User: The target is a bacterial YhcG N-terminal domain-containing protein, possibly just one domain of it, and the binder is a nanobody.

Target sequence: MDKRFIDIIQLIKYSRINAIKVVNTELINLYWNIGEHISKKIELAEWGDSVVSELAKYIQQNEPDIKGFSDKNLWRMKQFYEIYKGFPNLSTLLREIG

Starting nanobody: EVQLLESGGGLVQPGGSLRLSCAASGRTDDLFSMAWFRQAPGKERELVSEIPLGVIILYADSVKGRFTISRDNSKNTLYLQMNSLKPEDTAVYYCNARISRGKSLTDYWGQGTLVTVSS

Predicted complex (target, then binder):
């Protein structure tokens, strides 16, 4: 590595790592919040299982620029919330991922 | 339809290090999580470390600071670097993968690799 450029390269690497952590934290929080909503609505019998597929279709049809909310991913969000909601420090863990 | 193959277990002295590997093959495109579990003789299987959603990292309190989980997505391989090993780390270590398909969540397990920490 050229010694003249070490400080600049380290700044680039540090900034990239920090930006990735921030984006990942927000996406994980979104996954958690959507998963919680779906889980509670189904648990309270306000929604049936088919509503997950209907939600995915609604997003695709009405918000086509929004990506990553397929039927498959919505189920993953619900599963993520349901599996980890009982972990003692998950809210603290989510803040620490960044 | 997912196969997990662990390797890297063995006999090591206290304070030593080992690196476990778990190669995943088959239909891994719906992967929800990968994890390491362990089971000591006469005890229940326990979670050691896990990577849910490929980005969150969880550790059991007993291994924090000594073990590091990582994943090579290009090779579908999960690793566990175990440092500062203690006799209480002696166990069969199992690789686990959870596959999410719609509302179904399925666990797959490897055959295990034995880690023995003894002087």
């Amino acid at each position: 590595m050229d010694k003249r450029f070490i400080d600049i390269i380290q700044l680039i690497k540090y900034s990239r790592i920090n930006a990735i952590k921030v984006v990942n934290t927000e996406l994980i929080n979104l996954y958690w919040n959507i998963g919680e909503h779906i889980s509670k609505k189904i648990e309270l019998a306000e929604w049936g299982d088919s509503v997950v597929s209907e939600l995915a279709k609604y997003i695709q049809q009405n918000e086509p620029d929004i990506k990553g909310f397929s039927d498959k991913n919505l189920w993953r969000m619900k599963q993520f919330y349901e599996i980890y909601k009982g972990f003692p420090n998950l809210s603290t863990l989510l803040r620490e991922i960044g | 339809e997912v196969q997990l193959l662990e390797s890297g277990g063995g006999l090591v002295q206290p304070g030593g290090s080992l690196r476990l590997s778990c190669a995943a093959s088959g239909r891994t495109d719906d992967l929800f999580s990968m994890a390491w579990f362990r089971q000591a003789p006469g005890k229940e299987r326990e979670l050691v470390s896990e990577i849910p959603l490929g980005v969150i990292i969880l550790y059991a309190d007993s291994v924090k600071g000594r073990f590091t989980i990582s994943r090579d997505n290009s090779k579908n391989t999960l690793y566990l670097q175990m440092n500062s090993l203690k006799p209480e780390d002696t166990a069969v270590y199992y690789c686990n993968a959870r596959i999410s398909r719609g509302k179904s969540l399925t666990d797959y397990w490897g055959q295990g690799t034995l880690v023995t920490v003894s002087s």

Where does the nanobody sit?

Advisor: It covers a mostly helical face of the target, with hydrophobic and aromatic residues such as Ile28, Phe80, Ile83 and Tyr84, and charged ones such as Asp49, Lys72 and Arg76. Numbering runs sequentially along each chain, without an antibody scheme. Every structure and outcome here is a computational prediction, and none comes from an assay.

User: Each trial alters the best design so far, the template. What does Leu53Lys do in CDR2, where the leucine rests against the target's Phe80?

Advisor: It is predicted to be neutral, so the template stays. The lysine lies near the like charge of the target's Arg76. That should be unfavorable, but a long, flexible side chain may be able to accommodate it.

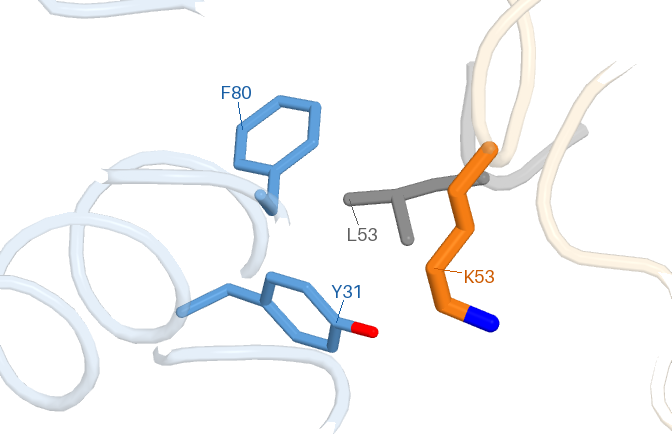
Leu53Lys near the target's Tyr31 and Phe80, with the old side chain gray, the new one orange and target residues blue. Throughout, dashed lines are the polar contacts of just the one model drawn; the text follows the consensus of the predictions, so the two can differ.

User: In CDR1, Asp29 only grazes the target's Arg76. What about Asp29Gln?

Advisor: Predicted binding is about the same, and the change is not kept. The glutamine finds no lasting partner, suggesting that this position contributes little.

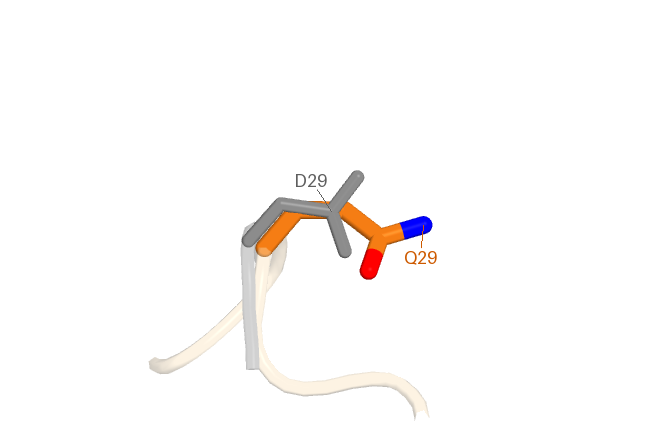
Asp29Gln, with no target residue close enough to be drawn.

User: Gly102 in CDR3 hydrogen-bonds through its backbone to the target's Gln79. How does Gly102Leu fare?

Advisor: The variant is a poorer predicted binder and cannot be placed reliably on the target. Glycine allows backbone angles and close approaches that leucine resists, and the hydrogen bond may depend on them.

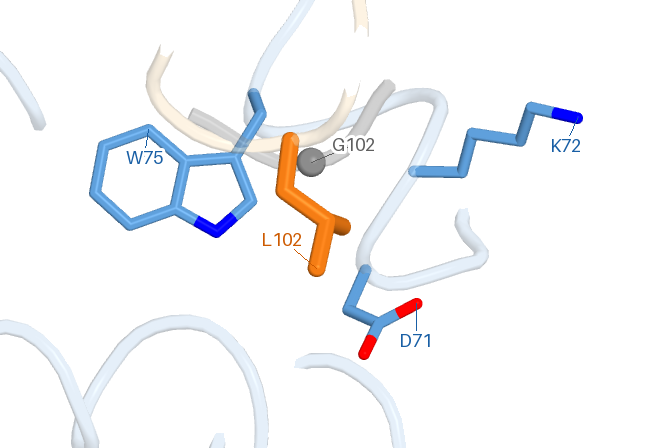
Gly102Leu beside the target's Asp71, Lys72 and Trp75.

User: And Arg98Glu, at a CDR3 residue that just brushes the target's Ile83?

Advisor: That is predicted to be strongly deleterious, leaving the binding arrangement uncertain. So light a contact does not explain the loss. Reversing the charge might disturb the loop itself.

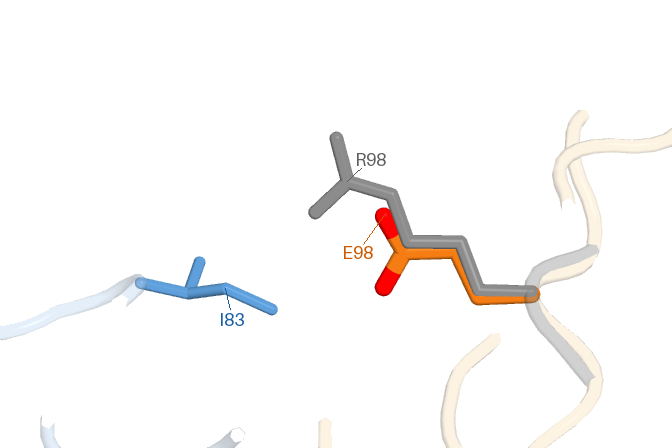
Arg98Glu, laid onto the earlier design's pose, near the target's Ile83.

User: Ser100 also hydrogen-bonds to the target's Gln79. What happens with Ser100Ala?

Advisor: It gives a poorer predicted binder, with no dependable model of the complex. Alanine is serine without the hydroxyl, so losing that hydrogen bond is the likely cause.

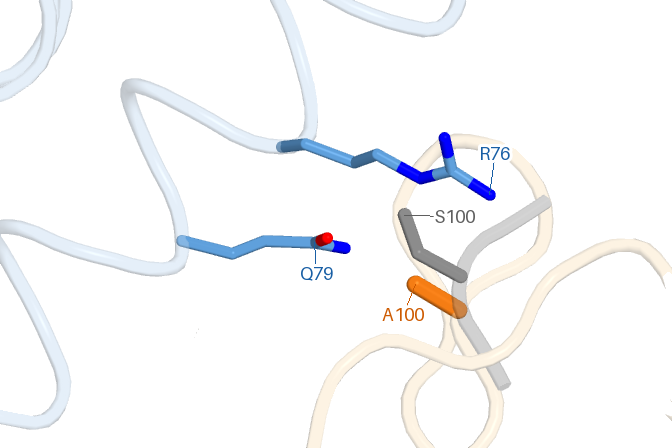
Ser100Ala with the target's Arg76 and Gln79.

User: Lys103 forms a salt bridge with the target's Asp49 and lies against its Trp75. What about Lys103Ile?

Advisor: The change is predicted to be deleterious, and again the placement is uncertain. Lysine probably suits this spot by offering both a hydrocarbon stem for the ring and a positive tip for the acid. Isoleucine is shorter and uncharged.

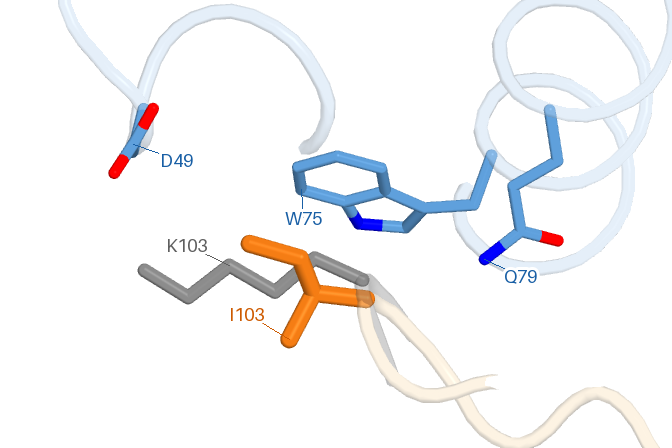
Lys103Ile with the target's Asp49, Trp75 and Gln79.

User: Back in CDR2, Val55 touches the target's Ile28. What does Val55Trp do?

Advisor: It makes a better predicted binder and becomes the template. The tryptophan keeps Ile28 and extends to the target's Asn24, Leu27 and Tyr31, so its broad ring probably covers helix surface that valine leaves exposed. Other binder residues gain contacts too: Phe32 with Arg76, Pro52 with Phe80, and Leu53 with Tyr31.

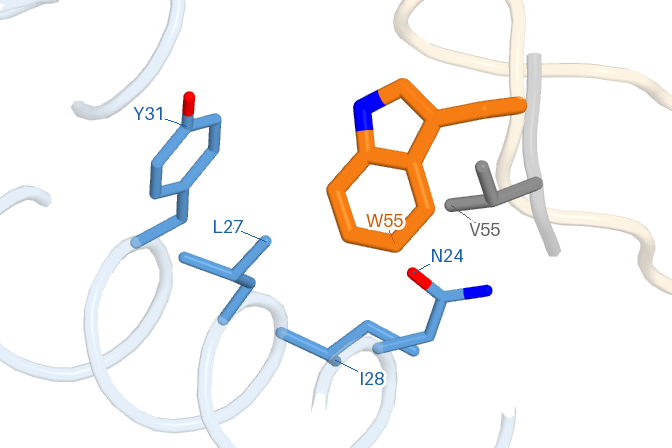
Val55Trp with the target's Asn24, Leu27, Ile28 and Tyr31.

User: With Trp55 in place, Leu58 leans on the target's Tyr84. How about Leu58Met?

Advisor: This one is predicted to be neutral and is not carried forward. Methionine touches Phe80 as well as Tyr84. The binder's Ile57 and Tyr59 form backbone hydrogen bonds with the target's Leu93 and Ser91, respectively, and its Lys64 meets Ser91. Extra contacts evidently need not improve a prediction.

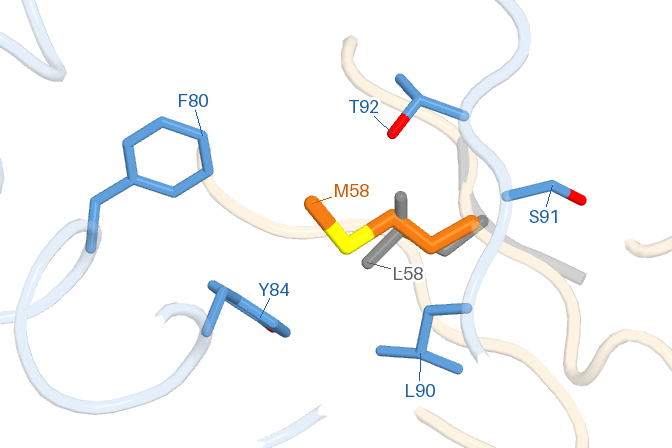
Leu58Met with the target's Phe80, Tyr84, Leu90, Ser91 and Thr92.

User: Leu53 now contacts the target's Tyr31, Arg76 and Phe80. What follows from Leu53Val?

Advisor: The result is a poorer predicted binder. Valine keeps no consistent hold on the target, and the binder's Trp55 loses Leu27. The side chain seems too short to reach its partners.

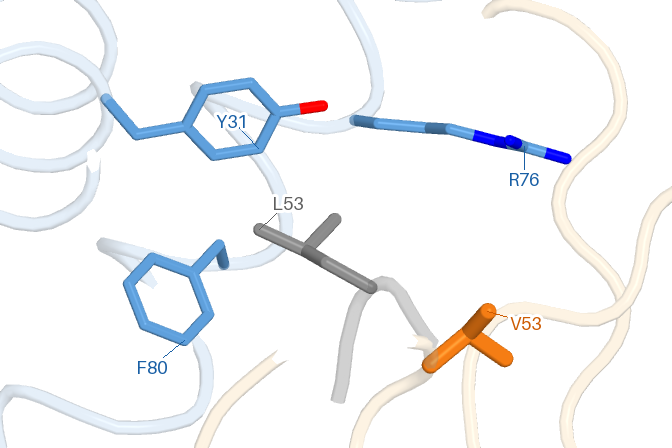
Leu53Val with the target's Tyr31, Arg76 and Phe80.

User: Ser33 in CDR1 has no regular partner on the target. What does Ser33Met do?

Advisor: It is predicted to be deleterious. Methionine reaches the target's Ile83 and Tyr84, but the binder's neighboring Phe32 loses Gln79 and Ile83. The added bulk appears to compete with a residue already using that surface.

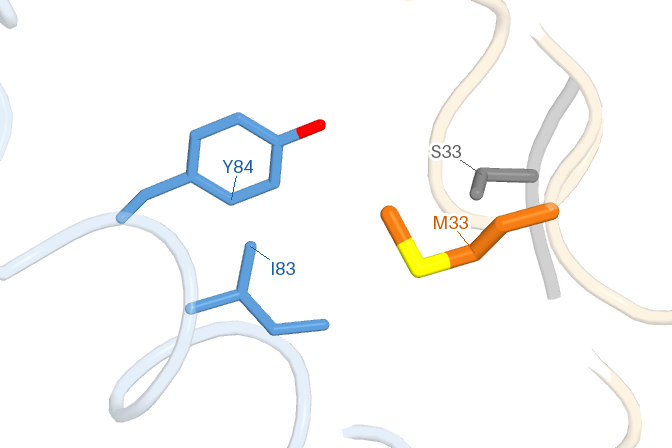
Ser33Met with the target's Ile83 and Tyr84.

User: What about Leu53His, replacing the same leucine against Tyr31, Arg76 and Phe80?

Advisor: Histidine also yields a poorer predicted binder. It retains only Tyr31, although the binder's Leu31 gains a backbone hydrogen bond to the target's Arg76. A compact, polar ring probably fits this largely hydrophobic spot less well than leucine.

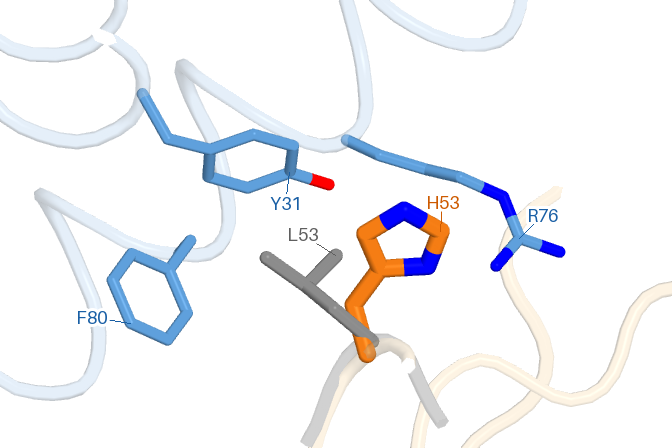
Leu53His with the target's Tyr31, Arg76 and Phe80.

User: The binder's Leu31 has only a glancing contact with the target's Arg76. And Leu31Gln?

Advisor: It is a much poorer predicted binder, with no trustworthy placement. The target contacts do not account for this. Perhaps the leucine helps hold CDR1 in shape.

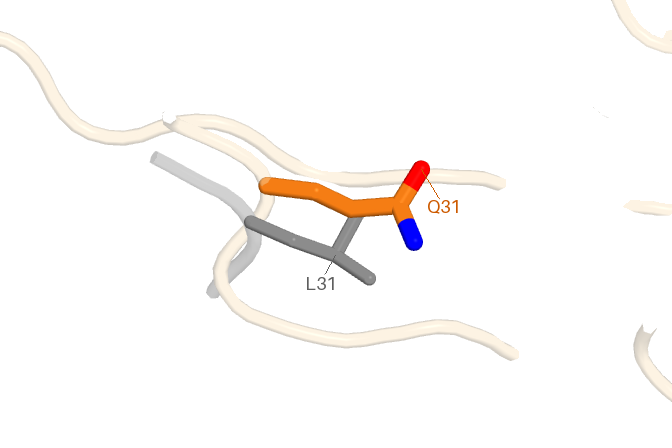
Leu31Gln, laid onto the earlier design's pose, with no target residue close enough to be drawn.

User: Next door, Phe32 sits among the target's Arg76, Gln79, Phe80, Ile83 and Tyr84. How does Phe32Val do?

Advisor: The change is predicted to be highly deleterious, and the complex can no longer be modelled with confidence. The ring spans successive turns of a target helix, so valine probably leaves a gap in the middle of the interface.

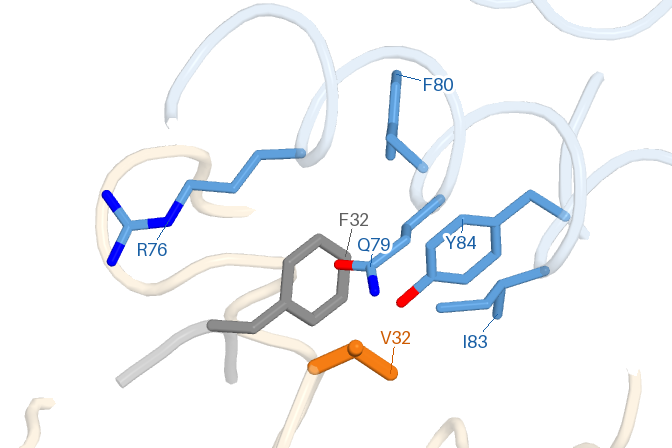
Phe32Val with the target's Arg76, Gln79, Phe80, Ile83 and Tyr84.

User: What about Leu58Ile, at the leucine touching the target's Tyr84?

Advisor: Like methionine, it is predicted to be neutral, and leucine stays. Isoleucine contacts Tyr84 and Leu93, and the binder's Lys64 meets the target's Glu96. Meanwhile the binder's Pro52, Arg98 and Leu105 lose Phe80, Ile83 and Gln79, respectively. This position seems to accept hydrophobic side chains of similar size.

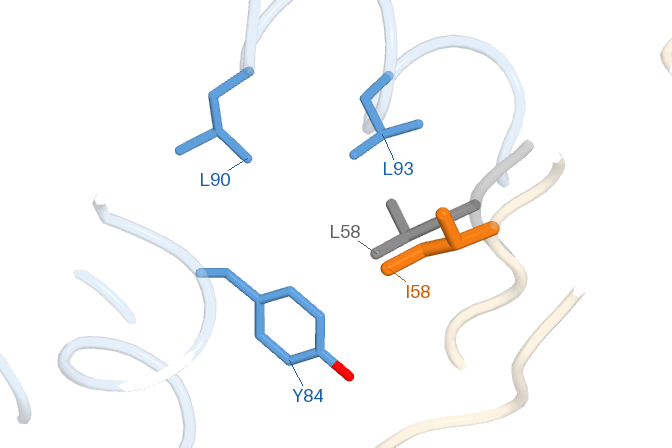
Leu58Ile with the target's Tyr84, Leu90 and Leu93.

User: Leu53 still lies against the target's Tyr31, Arg76 and Phe80. What does Leu53Phe do?

Advisor: This variant is a better predicted binder and takes over as the template. Phenylalanine keeps those partners and adds the target's Met77, though the binder's Phe32 loses Gln79. A large nonpolar ring probably fills the space more completely. Reach seems to matter alongside hydrophobicity, which could be why long lysine is tolerated in the starting design while valine and histidine fall short beside Trp55.

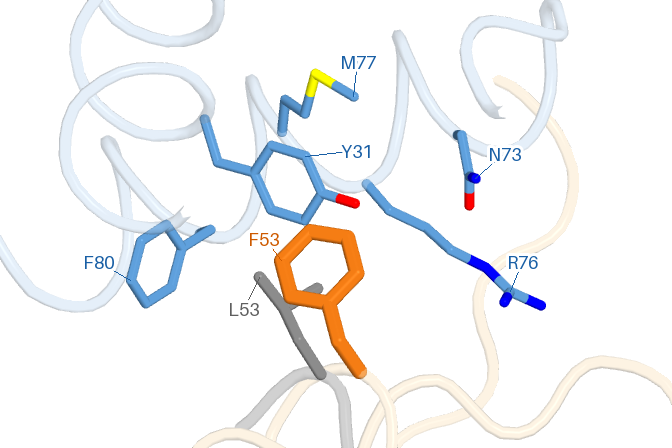
Leu53Phe with the target's Tyr31, Asn73, Arg76, Met77 and Phe80.

User: The template now has Phe53 and Trp55. Its Ile56 contacts the target's Ile28 and Phe80. How about Ile56Tyr?

Advisor: That is predicted to be strongly deleterious. Tyrosine touches Ile28 and Ile97 but gives up Phe80, and the binder's Phe53 loses Met77. The ring may be the wrong shape for this space, shifting the loop around it.

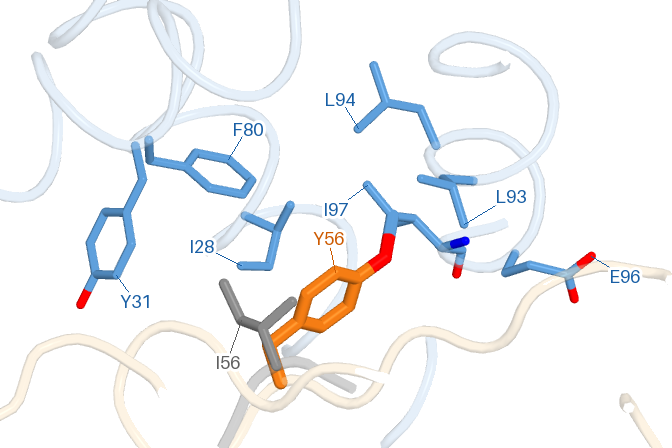
Ile56Tyr among target residues including Ile28, Tyr31, Phe80 and Ile97.

User: Glu50 in CDR2 hydrogen-bonds to the target's Tyr84 and rests against it. What happens with Glu50Asp?

Advisor: It is predicted to be beneficial, and Asp50 joins the template. Aspartate makes the same interactions with Tyr84, so the contacts do not explain the gain. Possibly the shorter side chain holds its carboxylate in place with less flexibility to lose.

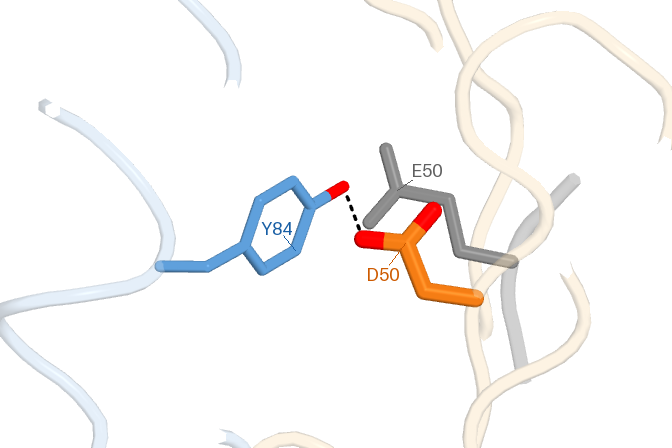
Glu50Asp with the target's Tyr84.

User: On that template, Phe53 touches the target's Tyr31, Arg76, Met77 and Phe80. What about Phe53Val?

Advisor: Valine makes a far poorer predicted binder, again failing to stay in contact with the target. The binder's Trp55 loses Leu27 and its Leu58 loses Leu94, while Phe32 regains Gln79. Both valine trials loosen Trp55, suggesting that position 53 also supports its neighbor.

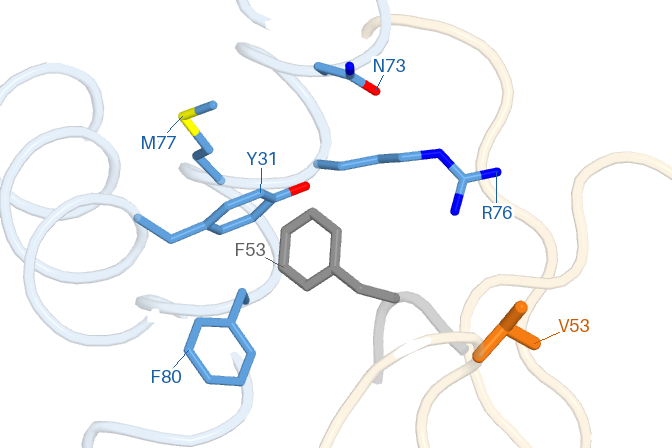
Phe53Val with the target's Tyr31, Asn73, Arg76, Met77 and Phe80.

User: And Ile56Leu, at the isoleucine against the target's Ile28 and Phe80?

Advisor: It is predicted to be strongly deleterious, so isoleucine stays. Leucine touches the same residues, leaving the loss unexplained by contacts. Since tyrosine also fares badly, isoleucine's branch next to the backbone may matter for the fit or the loop's shape.

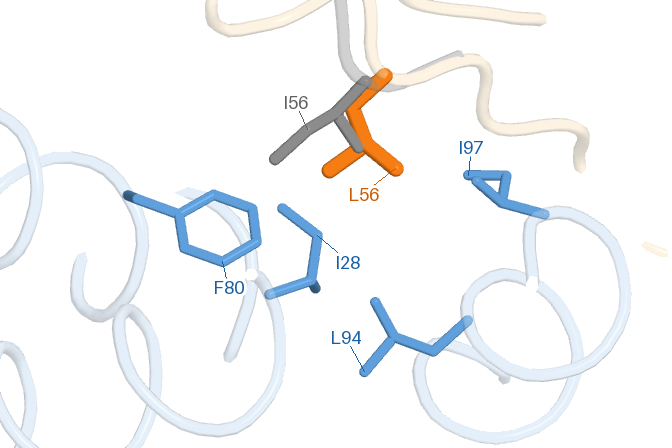
Ile56Leu with the target's Ile28, Phe80, Leu94 and Ile97.

User: Which design comes out best overall?

Advisor: The one carrying Glu50Asp/Leu53Phe/Val55Trp, all in CDR2. It is a far better predicted binder than the starting nanobody, and its interface is modelled with confidence.

Final sequence: EVQLLESGGGLVQPGGSLRLSCAASGRTDDLFSMAWFRQAPGKERELVSDIPFGWIILYADSVKGRFTISRDNSKNTLYLQMNSLKPEDTAVYYCNARISRGKSLTDYWGQGTLVTVSS

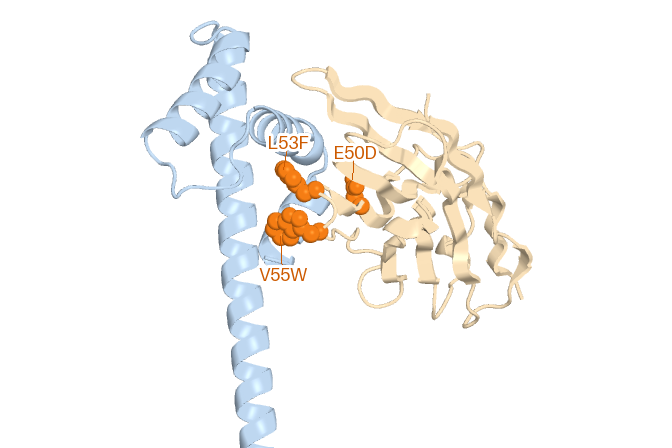
The whole final complex, with the target pale blue, the binder pale orange and side chains that differ from the start as orange spheres.

User: So what does this target want from a binder?

Advisor: The predictions favor large aromatic side chains over its hydrophobic face: Phe32 against the target's Arg76, Phe80 and Tyr84, Phe53 against Tyr31, Arg76, Met77 and Phe80, and Trp55 against Asn24, Leu27 and Ile28. Position 56 does best with isoleucine, facing Ile28 and Phe80, while position 58 accepts leucine, isoleucine or methionine.

Among polar contacts, they favor the short acid Asp50 at the target's Tyr84, the Ser100 hydroxyl and Gly102 backbone at Gln79, and Lys103 at Asp49 and Trp75. In the final model, the binder's Asp30 and Lys64 also form salt bridges with Lys72 and Glu96, and its framework residues Phe37 and Leu47 touch Phe87, though no trial tests these positions.

The predictions argue against shrinking binder positions 32 or 53, putting histidine at 53, crowding Phe32 with a bulky residue at 33, and replacing Ile56, even with leucine. They also favor keeping Leu31 and Arg98, which make little contact with the target yet cost a great deal of predicted binding when changed to glutamine and glutamate, respectively.